# Fitting a nanobody to a DUF779 domain

How do you grip a surface where greasy side chains lie right beside charged ones? That is the problem posed by this site on the DUF779 domain-containing protein of Microbacterium esteraromaticum. Its strands and loops mix aromatic rings and methionines with carboxylates, so a binder must cover the former without stranding the latter away from water. Our binder is a nanobody. Every structure and outcome here is computed, with effects on binding predicted from modelled interfaces rather than measured.

Here is the target: MPAQQRPVGTRLTRTERQLMELLCSGTDAQSAIAREQLMQAQWGGYPHAECECFLLTFAGRAGLAPIDHDGGPFAMVEVSAHSETLGFIELWVVDGYLHSVDYMPFGDDHVQIPTRETHELTFAGRG

And here is the starting nanobody: QVQLQESGGGLVQAGGSLRLSCAASGRTDIITSFGWFRQAPGTEREFVAAIALFFDKTYYADSVKGRFTISIDKAKNTVYLQMNSLKPEDTAVYYCAAIVSHSLDEPHTYWGQGTQVTVSS

The predicted pose of the binder on its target:
């Protein structure tokens, strides 16, 4: 079961924020815009009852430049344990704004999204 | 909403090669990666290989690295598994999986029906 539901619009947890920081860690201009958006991003809910994949939302977008990205996920993080890749985590941008974080396991279904405390997380690049 | 059909399995001598194919149809626009998995009788399904389409990255289980190659023909929506230097331990039913972005109404992974690979010594 996913973690206890929070009201939409609450702050990201520490682990959610750390994951977002890694997903937005690219050196390109669009990643810099993504980091600006992340400063204002709020937790937008779990879209599925069986997963801690999460949405992002904003109270307002005033002063936030849109991200210019099209054609798939914005960024990816690889998930590993014991030198074995177990899956990957994707960040999606929709209509120029941070939208969602999806975990794509290679094996068993997972309720929890991997964290740096449980797994190795490595930035794998921009899409 | 995604259908997968594997083909190319069969009986092959140890040291031989096979190429598996997996044709995807339906809502192929939501697929972000493909994977191959296998299951021998009495065991759990295990990961074999994956390709992350938007990042041009491939991943392999340690037991198959250097022998198997995953690839895709995007025009045909078909993923392949080239299996070289086959061993009896590779004997299993091989499943294609399509991994999609999460949505409220879609499962995370779609599976094919499987194709049997038998490697004789």
């Amino acid at each position: 079961m996913p973690a206890q539901q929070r009201p939409v619009g609450t702050r990201l947890t520490r682990t959610e924020r750390q994951l977002m920081e890694l997903l937005c860690s690219g050196t390109d201009a669009q990643s810099a815009i993504a980091r600006e958006q992340l400063m204002q991003a709020q937790w937008g809910g779990y879209p599925h009852a069986e997963c801690e994949c999460f949405l992002l939302t904003f109270a307002g977008r005033a002063g936030l430049a849109p991200i210019d990205h099209d054609g798939g996920p914005f960024a990816m993080v690889e998930v590993s344990a014991h030198s074995e890749t177990l899956g990957f985590i994707e960040l999606w941008v929709v209509d120029g704004y941070l939208h969602s974080v999806d975990y794509m396991p290679f094996g068993d279904d997972h309720v929890q999204i991997p964290t740096r405390e449980t797994h190795e997380l490595t930035f794998a690049g921009r899409g | 909403q995604v259908q997968l059909q594997e083909s190319g399995g069969g009986l092959v001598q140890a040291g031989g090669s096979l190429r598996l194919s997996c044709a995807a149809s339906g809502r192929t626009d939501i697929i972000t990666s493909f994977g191959w998995f296998r299951q021998a009788p009495g065991t759990e399904r295990e990961f074999v290989a994956a390709i992350a389409l938007f990042f041009d990255k491939t991943y392999y289980a340690d037991s198959v690295k250097g022998r198997f190659t995953i690839s895709i023909d995007k025009a045909k929506n078909t993923v392949y598994l080239q299996m070289n230097s086959l061993k009896p331990e590779d004997t299993a039913v091989y499943y294609c999986a399509a991994i999609v972005s999460h949505s409220l109404d879609e499962p995370h992974t779609y599976w094919g029906q499987g194709t049997q690979v038998t490697v004789s010594s």

We number sequentially along each chain, without an antibody numbering scheme. At the start, the nanobody's CDR2 loop lies against the target's Pro73, Met76 and Phe88, its framework covers target Phe106, and its CDR3 reaches target His48, Trp92 and Met104. Each mutant is made from the running best and compared with it.

## 1. H102P

We begin with H102P in CDR3, and the mutant ranks about the same as the start. The binder's histidine rests against target His48, Cys51 and Asp102. Proline keeps His48 and Asp102 and trades Cys51 for Met104. The imidazole appears replaceable, but we keep the starting design.

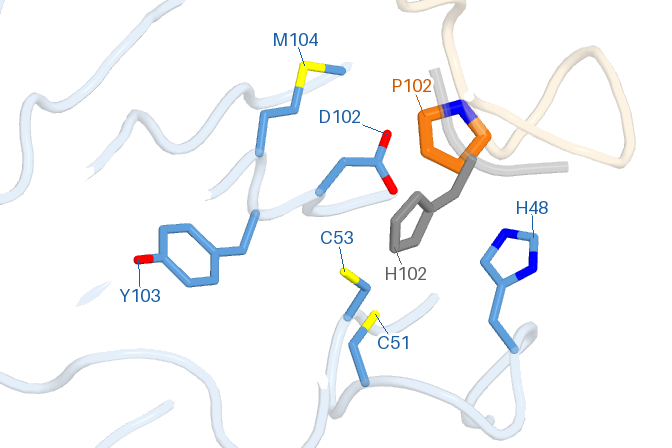
H102P beside target His48, Cys51, Asp102 and Met104, with the old side chain gray, the new one orange and target residues blue, as in all the close-ups. Only one of the repeated predictions is pictured each time, with dashes for its possible hydrogen bonds; the description keeps to bonds found in a majority of the models.

## 2. F55S and K57I

Next come two CDR2 mutations, F55S and K57I, and predicted affinity is far lower. Binder Phe55 normally spreads across target Pro73, Ala75, Met76 and the stretch from Gly125 to Gly127, while Lys57 leans on target Ala124. The mutant cannot be placed reliably on the target, so we have no new contacts to read. Losing that broad ring is a plausible cause, though the lysine changes too.

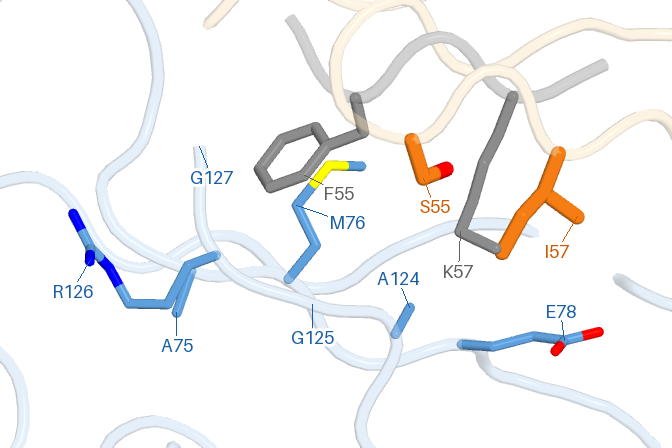
F55S and K57I near target Ala75, Met76, Glu78 and Ala124 through Gly127.

## 3. Y59F

With Y59F, also in CDR2, the ranking is essentially unchanged. The tyrosine hydrogen-bonds to target Glu78 and lies against Thr85 and Phe106. Phenylalanine cannot make that bond, and it settles against target Met76, Glu78, Phe88 and Ala124. The pose shifts, with binder Phe47 leaving target Phe106 and binder Asp62 bonding to target Ser83. These exchanges may cancel out, and the tyrosine stays.

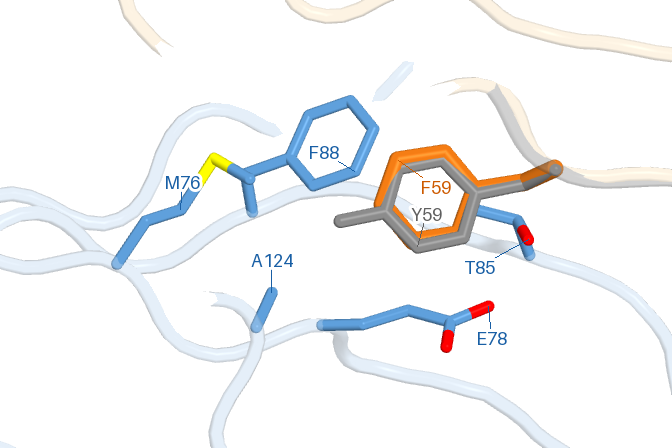
Y59F with the old binder laid onto the new pose, among target Met76, Glu78, Thr85, Phe88 and Ala124.

## 4. A52L and H102F

Pairing A52L in CDR2 with H102F in CDR3 leaves predicted affinity about where it was. Leucine touches the same target residues as alanine, Met76 and Phe88. The new phenylalanine keeps target His48 but exchanges Cys51 and Asp102 for Pro47 and Leu55. There seems to be room for more hydrophobic bulk, with no net reward, and neither mutation is kept.

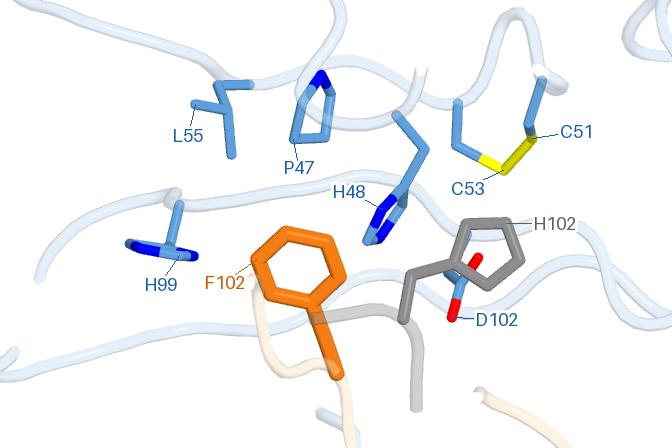
H102F among target Pro47, His48, Cys51, Leu55 and Asp102.

## 5. I99Q

The CDR3 mutant I99Q ranks higher. Isoleucine offers only nonpolar contact with target Met104. Glutamine preserves that contact, and its amide adds a hydrogen bond to the backbone of target Pro105. Elsewhere, binder Lys57 gains contact with target Met76 and a salt bridge to Glu78. The benefit plausibly comes from adding polar partners without giving up packing. This becomes the running best.

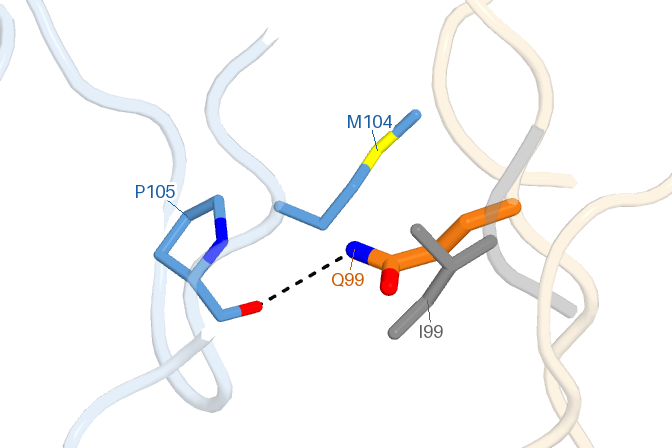
I99Q beside target Met104 and Pro105.

## 6. Y59F and H108A

Now Y59F is combined with H108A in CDR3, and the mutant ranks lower. Position 59 again loses its hydrogen bond to target Glu78, and binder Lys57 loses its salt bridge to the same carboxylate. Binder His108 only grazes the target in this model, and alanine makes no lasting contact. Y59F alone was neutral before I99Q, so the cost could lie in the alanine or in leaving Glu78 without either partner.

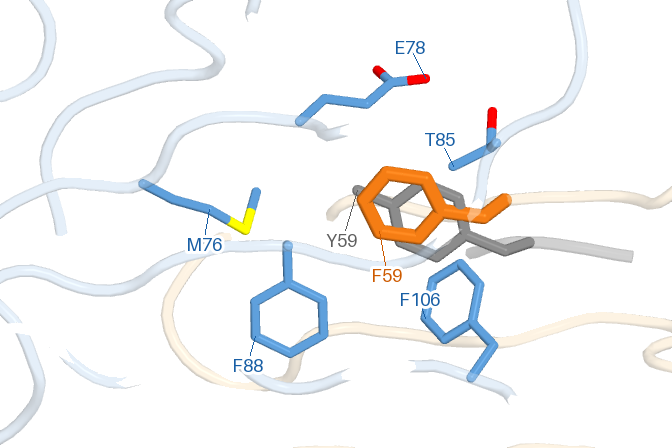
Y59F among target Met76, Glu78, Thr85, Phe88 and Phe106.

## 7. H102P and S103A

For the CDR3 neighbors H102P and S103A, predicted affinity is higher. Proline retains the backbone hydrogen bond to target His48 and the contact with Cys53, and adds packing against His48 and Asp102. Alanine gives up the serine's hydrogen bond to target Ser100 and only brushes the surface. Meanwhile, binder His108 gains contact with target Met104 and a hydrogen bond to the backbone of Tyr103.

Proline restricts the backbone and may help seat the loop, but it was neutral alone in the starting design, so we cannot divide the credit. Both mutations join the running best.

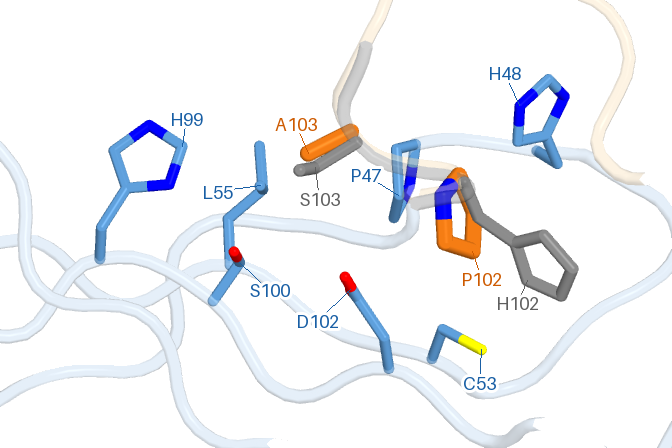
H102P and S103A near target Pro47, His48, Cys53, Ser100 and Asp102.

## 8. H108R

H108R on its own ranks lower. Arginine keeps the histidine's hydrogen bond to the backbone of target Tyr103, but lies against His48 instead of Met104. In this version of the loop, the compact ring may suit the methionine better than a long, charged side chain does. Histidine stays.

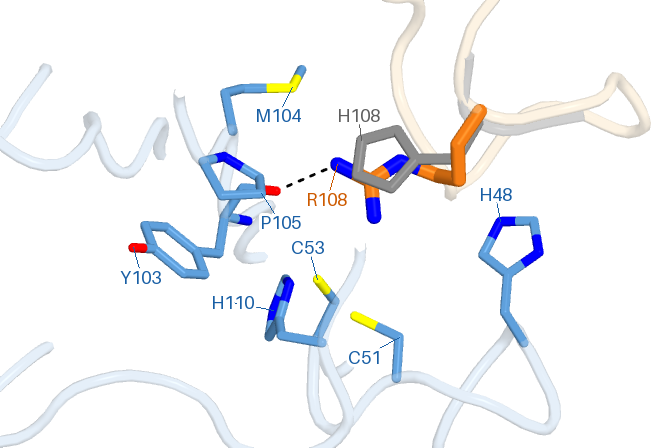
H108R near target His48, Tyr103 and Met104.

## 9. S101G

S101G, in CDR3, makes no appreciable difference to the ranking. The serine's hydrogen bond to target Asp102 disappears, and glycine is left barely in reach of Asp102 and Trp92. Binder Pro102 moves from target His48, Cys53 and Asp102 onto Trp92, while binder Thr32 picks up target Pro73. It looks like an even trade, and the running best is unchanged.

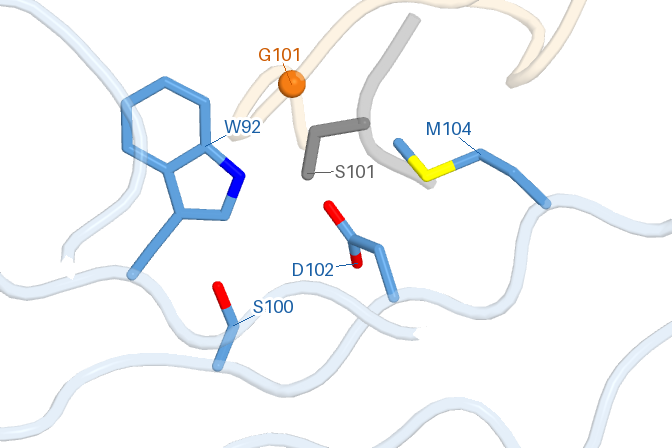
S101G near target Trp92, Ser100, Asp102 and Met104.

## 10. P107R and H108R

Two arginines in CDR3, P107R and H108R, give lower predicted affinity. Position 107 has no stable contact with the target before or after. At 108, both the Tyr103 backbone bond and the Met104 contact on the target vanish. H108R already ranks lower alone, and the second arginine fails to rescue it.

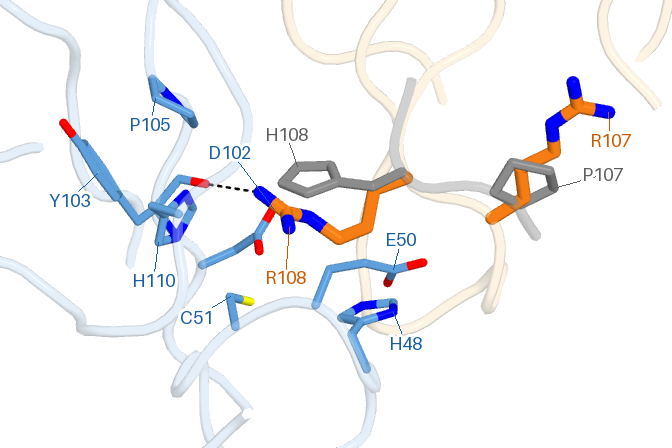
P107R and H108R near target His48, Glu50, Asp102 and Tyr103.

## 11. E106G and H108R

When H108R is paired with E106G, also in CDR3, the mutant ranks lower. Binder Glu106 only skims target His48, and glycine loses even that. The arginine forms a salt bridge with target Asp102, but abandons Tyr103 and Met104. Binder Gln99 also loses its bond to target Pro105, and binder Phe37 leaves target Phe106. A new ion pair apparently cannot pay for these losses.

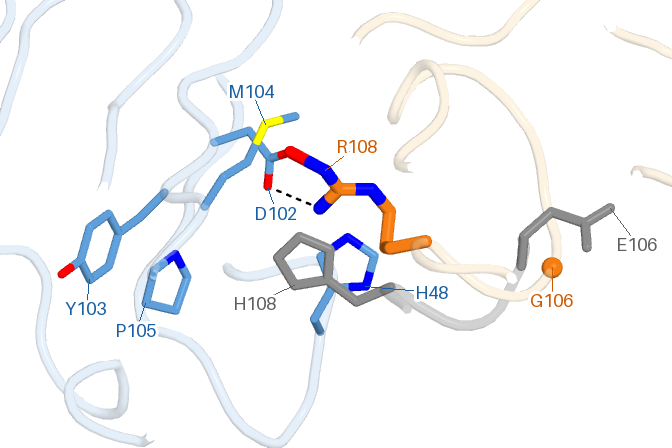
E106G and H108R near target His48, Asp102, Tyr103, Met104 and Pro105.

## 12. F54M and S101D

Predicted affinity is far lower with F54M in CDR2 and S101D in CDR3. The binder's Phe54 ring lies on target Gly72 and Pro73, whereas methionine shifts to Pro73 and Ala75. Aspartate loses the serine's hydrogen bond to target Asp102 and sits against Trp92. A flat ring may cover the glycine-rich loop better, and a carboxylate near Asp102 may be repelled. Either could be responsible.

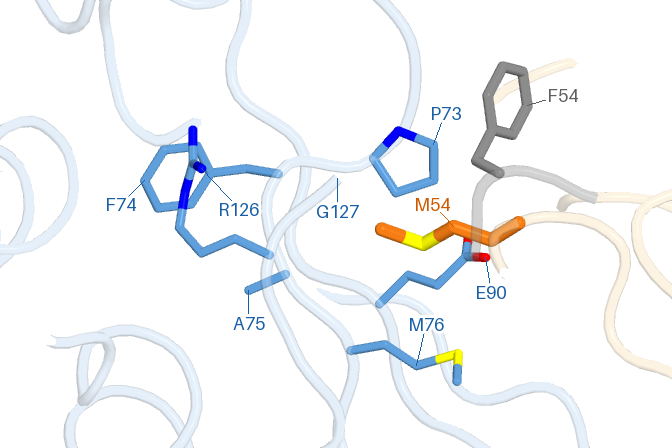
F54M near target Pro73, Phe74, Ala75 and Met76.

## 13. E106G

Taken alone, E106G ranks lower. The glutamate hardly meets target His48, so direct contact explains little. But binder His108 now leaves target Tyr103 and Met104 for His48, and binder Pro102 loses target Cys53. We can infer an indirect effect on how this version of CDR3 sits. Glutamate stays.

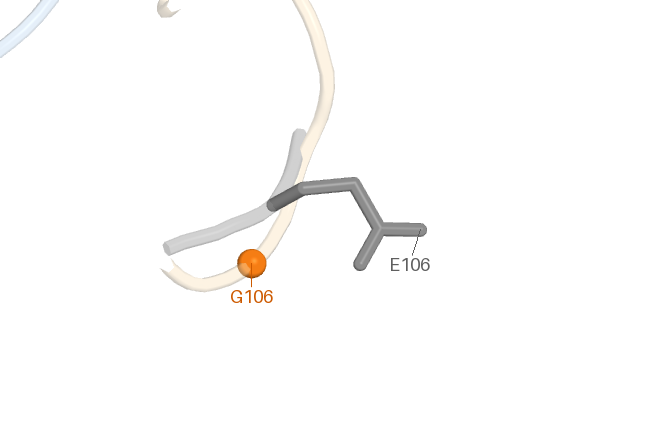
E106G, with no target residue close enough to be drawn.

## 14. S101G and L104G

Two glycines in CDR3, S101G and L104G, yield a mutant that ranks higher. Position 101 again gives up its bond to target Asp102, and position 104 only grazes the target near His48, as leucine or as glycine. Binder Thr32 gains target Pro73 and a hydrogen bond to Glu90, and binder Ala52 gains target Met76. Against that, binder Gln99 loses its Pro105 bond, and Pro102 leaves target His48 and Cys53.

S101G alone was neutral on the same background, so L104G matters, by itself or in combination. Perhaps the added backbone freedom lets the other loops settle. This is our new running best.

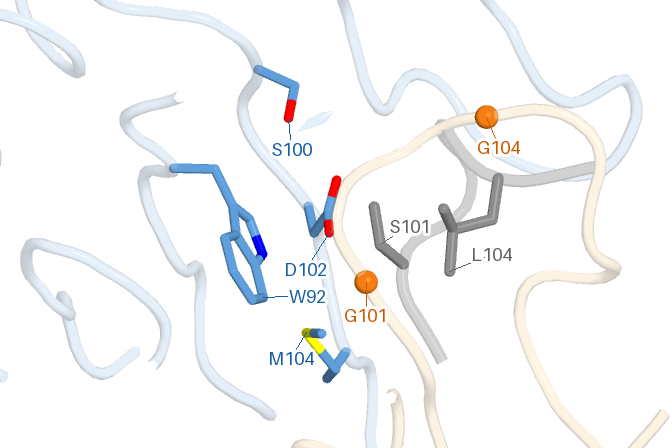
S101G and L104G, with target Trp92, Ser100, Asp102 and Met104.

## 15. E106G and H108R

We return to E106G with H108R, and this time the ranking holds about level. Position 106 stays marginal to the interface. Arginine loses target Met104 but preserves the histidine's contacts with His48 and Asp102 and its bond to the Tyr103 backbone. The remodelled loop may accommodate this pair more easily, so its earlier penalty seems to depend on context. We carry neither forward.

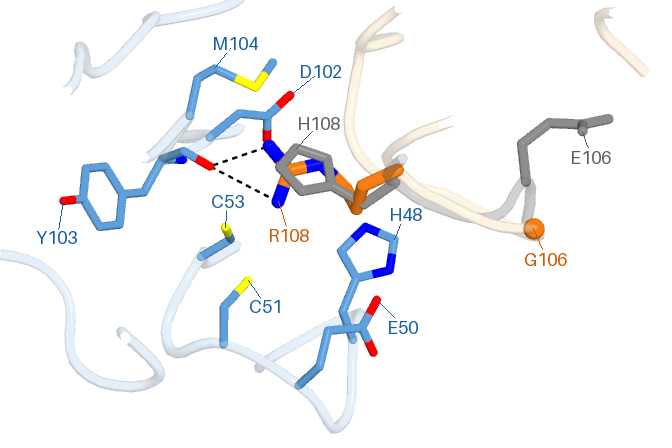
E106G and H108R near target His48, Asp102, Tyr103 and Met104.

## 16. F55R and V100I

F55R in CDR2 together with V100I in CDR3 ranks far lower. Arginine makes a hydrogen bond to the backbone of target Arg126, but forfeits the ring's whole footprint, from Pro73 and Met76 to Gly127. Binder Phe54 also slides off target Gly71 and Gly72. Position 100 barely reaches the target with either side chain, so the lost ring is the likelier cause, though it is not tested alone.

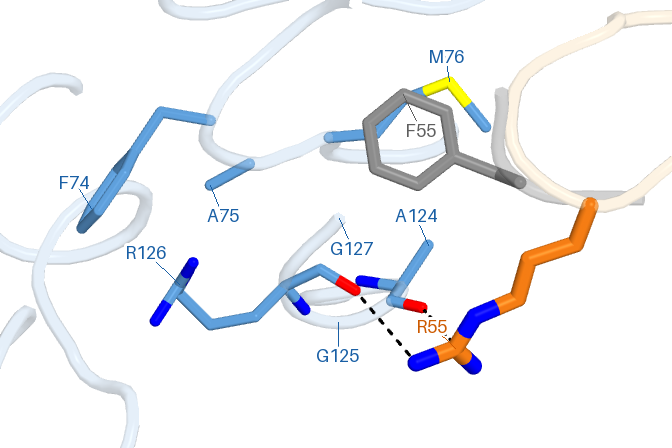
F55R near target Ala75, Met76, Gly125, Arg126 and Gly127.

## 17. A52G and G101A

With A52G in CDR2 and G101A in CDR3, predicted affinity is far lower. Removing the methyl at 52 removes its contact with target Met76 and Phe88, and binder Lys57 loses Met76 as well. The methyl added at 101 meets target Trp92. A gap over the hydrophobic patch would fit leucine being tolerated at 52, but the alanine may also constrain CDR3.

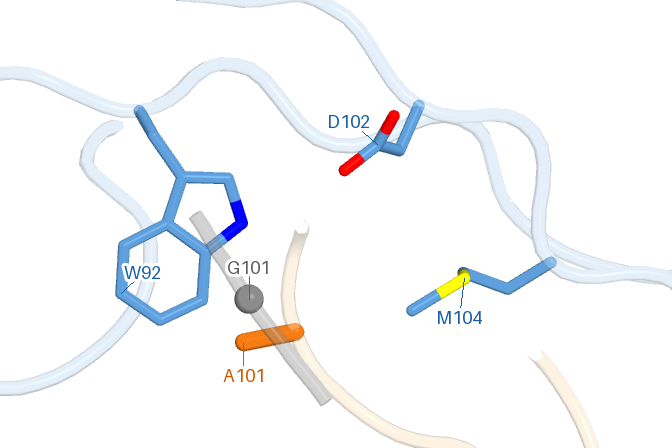
G101A near target Trp92, Asp102 and Met104.

## What this target wants

The best design overall is mutant 14, which carries I99Q, S101G, H102P, S103A and L104G. It ranks far higher than the start, and its interface is predicted with confidence.

Its sequence is: QVQLQESGGGLVQAGGSLRLSCAASGRTDIITSFGWFRQAPGTEREFVAAIALFFDKTYYADSVKGRFTISIDKAKNTVYLQMNSLKPEDTAVYYCAAQVGPAGDEPHTYWGQGTQVTVSS

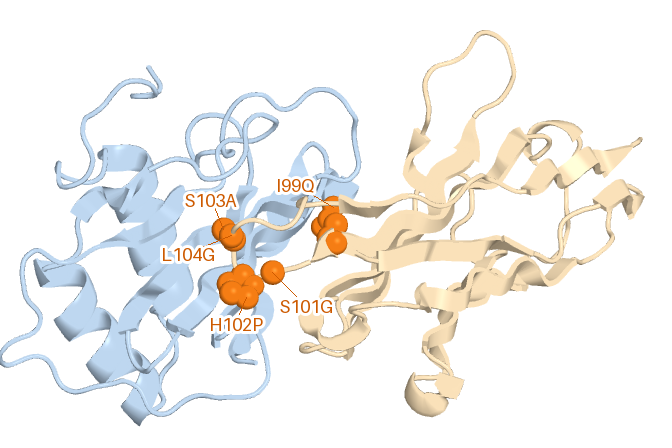
The final complex, with the target pale blue, the binder pale orange and the side chains that differ from the start as orange spheres.

The predictions favor a hydrophobic core built around CDR2. Keep the binder's aromatic rings at 54, over target Gly71 to Pro73, and at 55, between target Met76 and Gly125 to Gly127. Keep at least a methyl at 52 for target Met76 and Phe88. Binder Tyr59 supplies a ring and a partner for target Glu78, although its hydroxyl is dispensable in the starting design. Binder Phe37, Phe47 and Ala50 cover target Phe106, and Thr32 bonds to target Glu90, but these positions are never varied.

In CDR3, the models prefer glutamine at 99 against target Met104, and a compact Gly-Pro-Ala-Gly stretch from 101 to 104 that places the proline on target Trp92, Val94 and His99. Histidine at 108 suits target Met104 and the Tyr103 backbone, and arginine there never ranks higher.

The predictions argue against replacing the CDR2 rings, stripping position 52 or putting an acid at 101, with the caution that each was tried alongside another mutation. Above all, they discourage buying a single polar contact at the price of broad packing.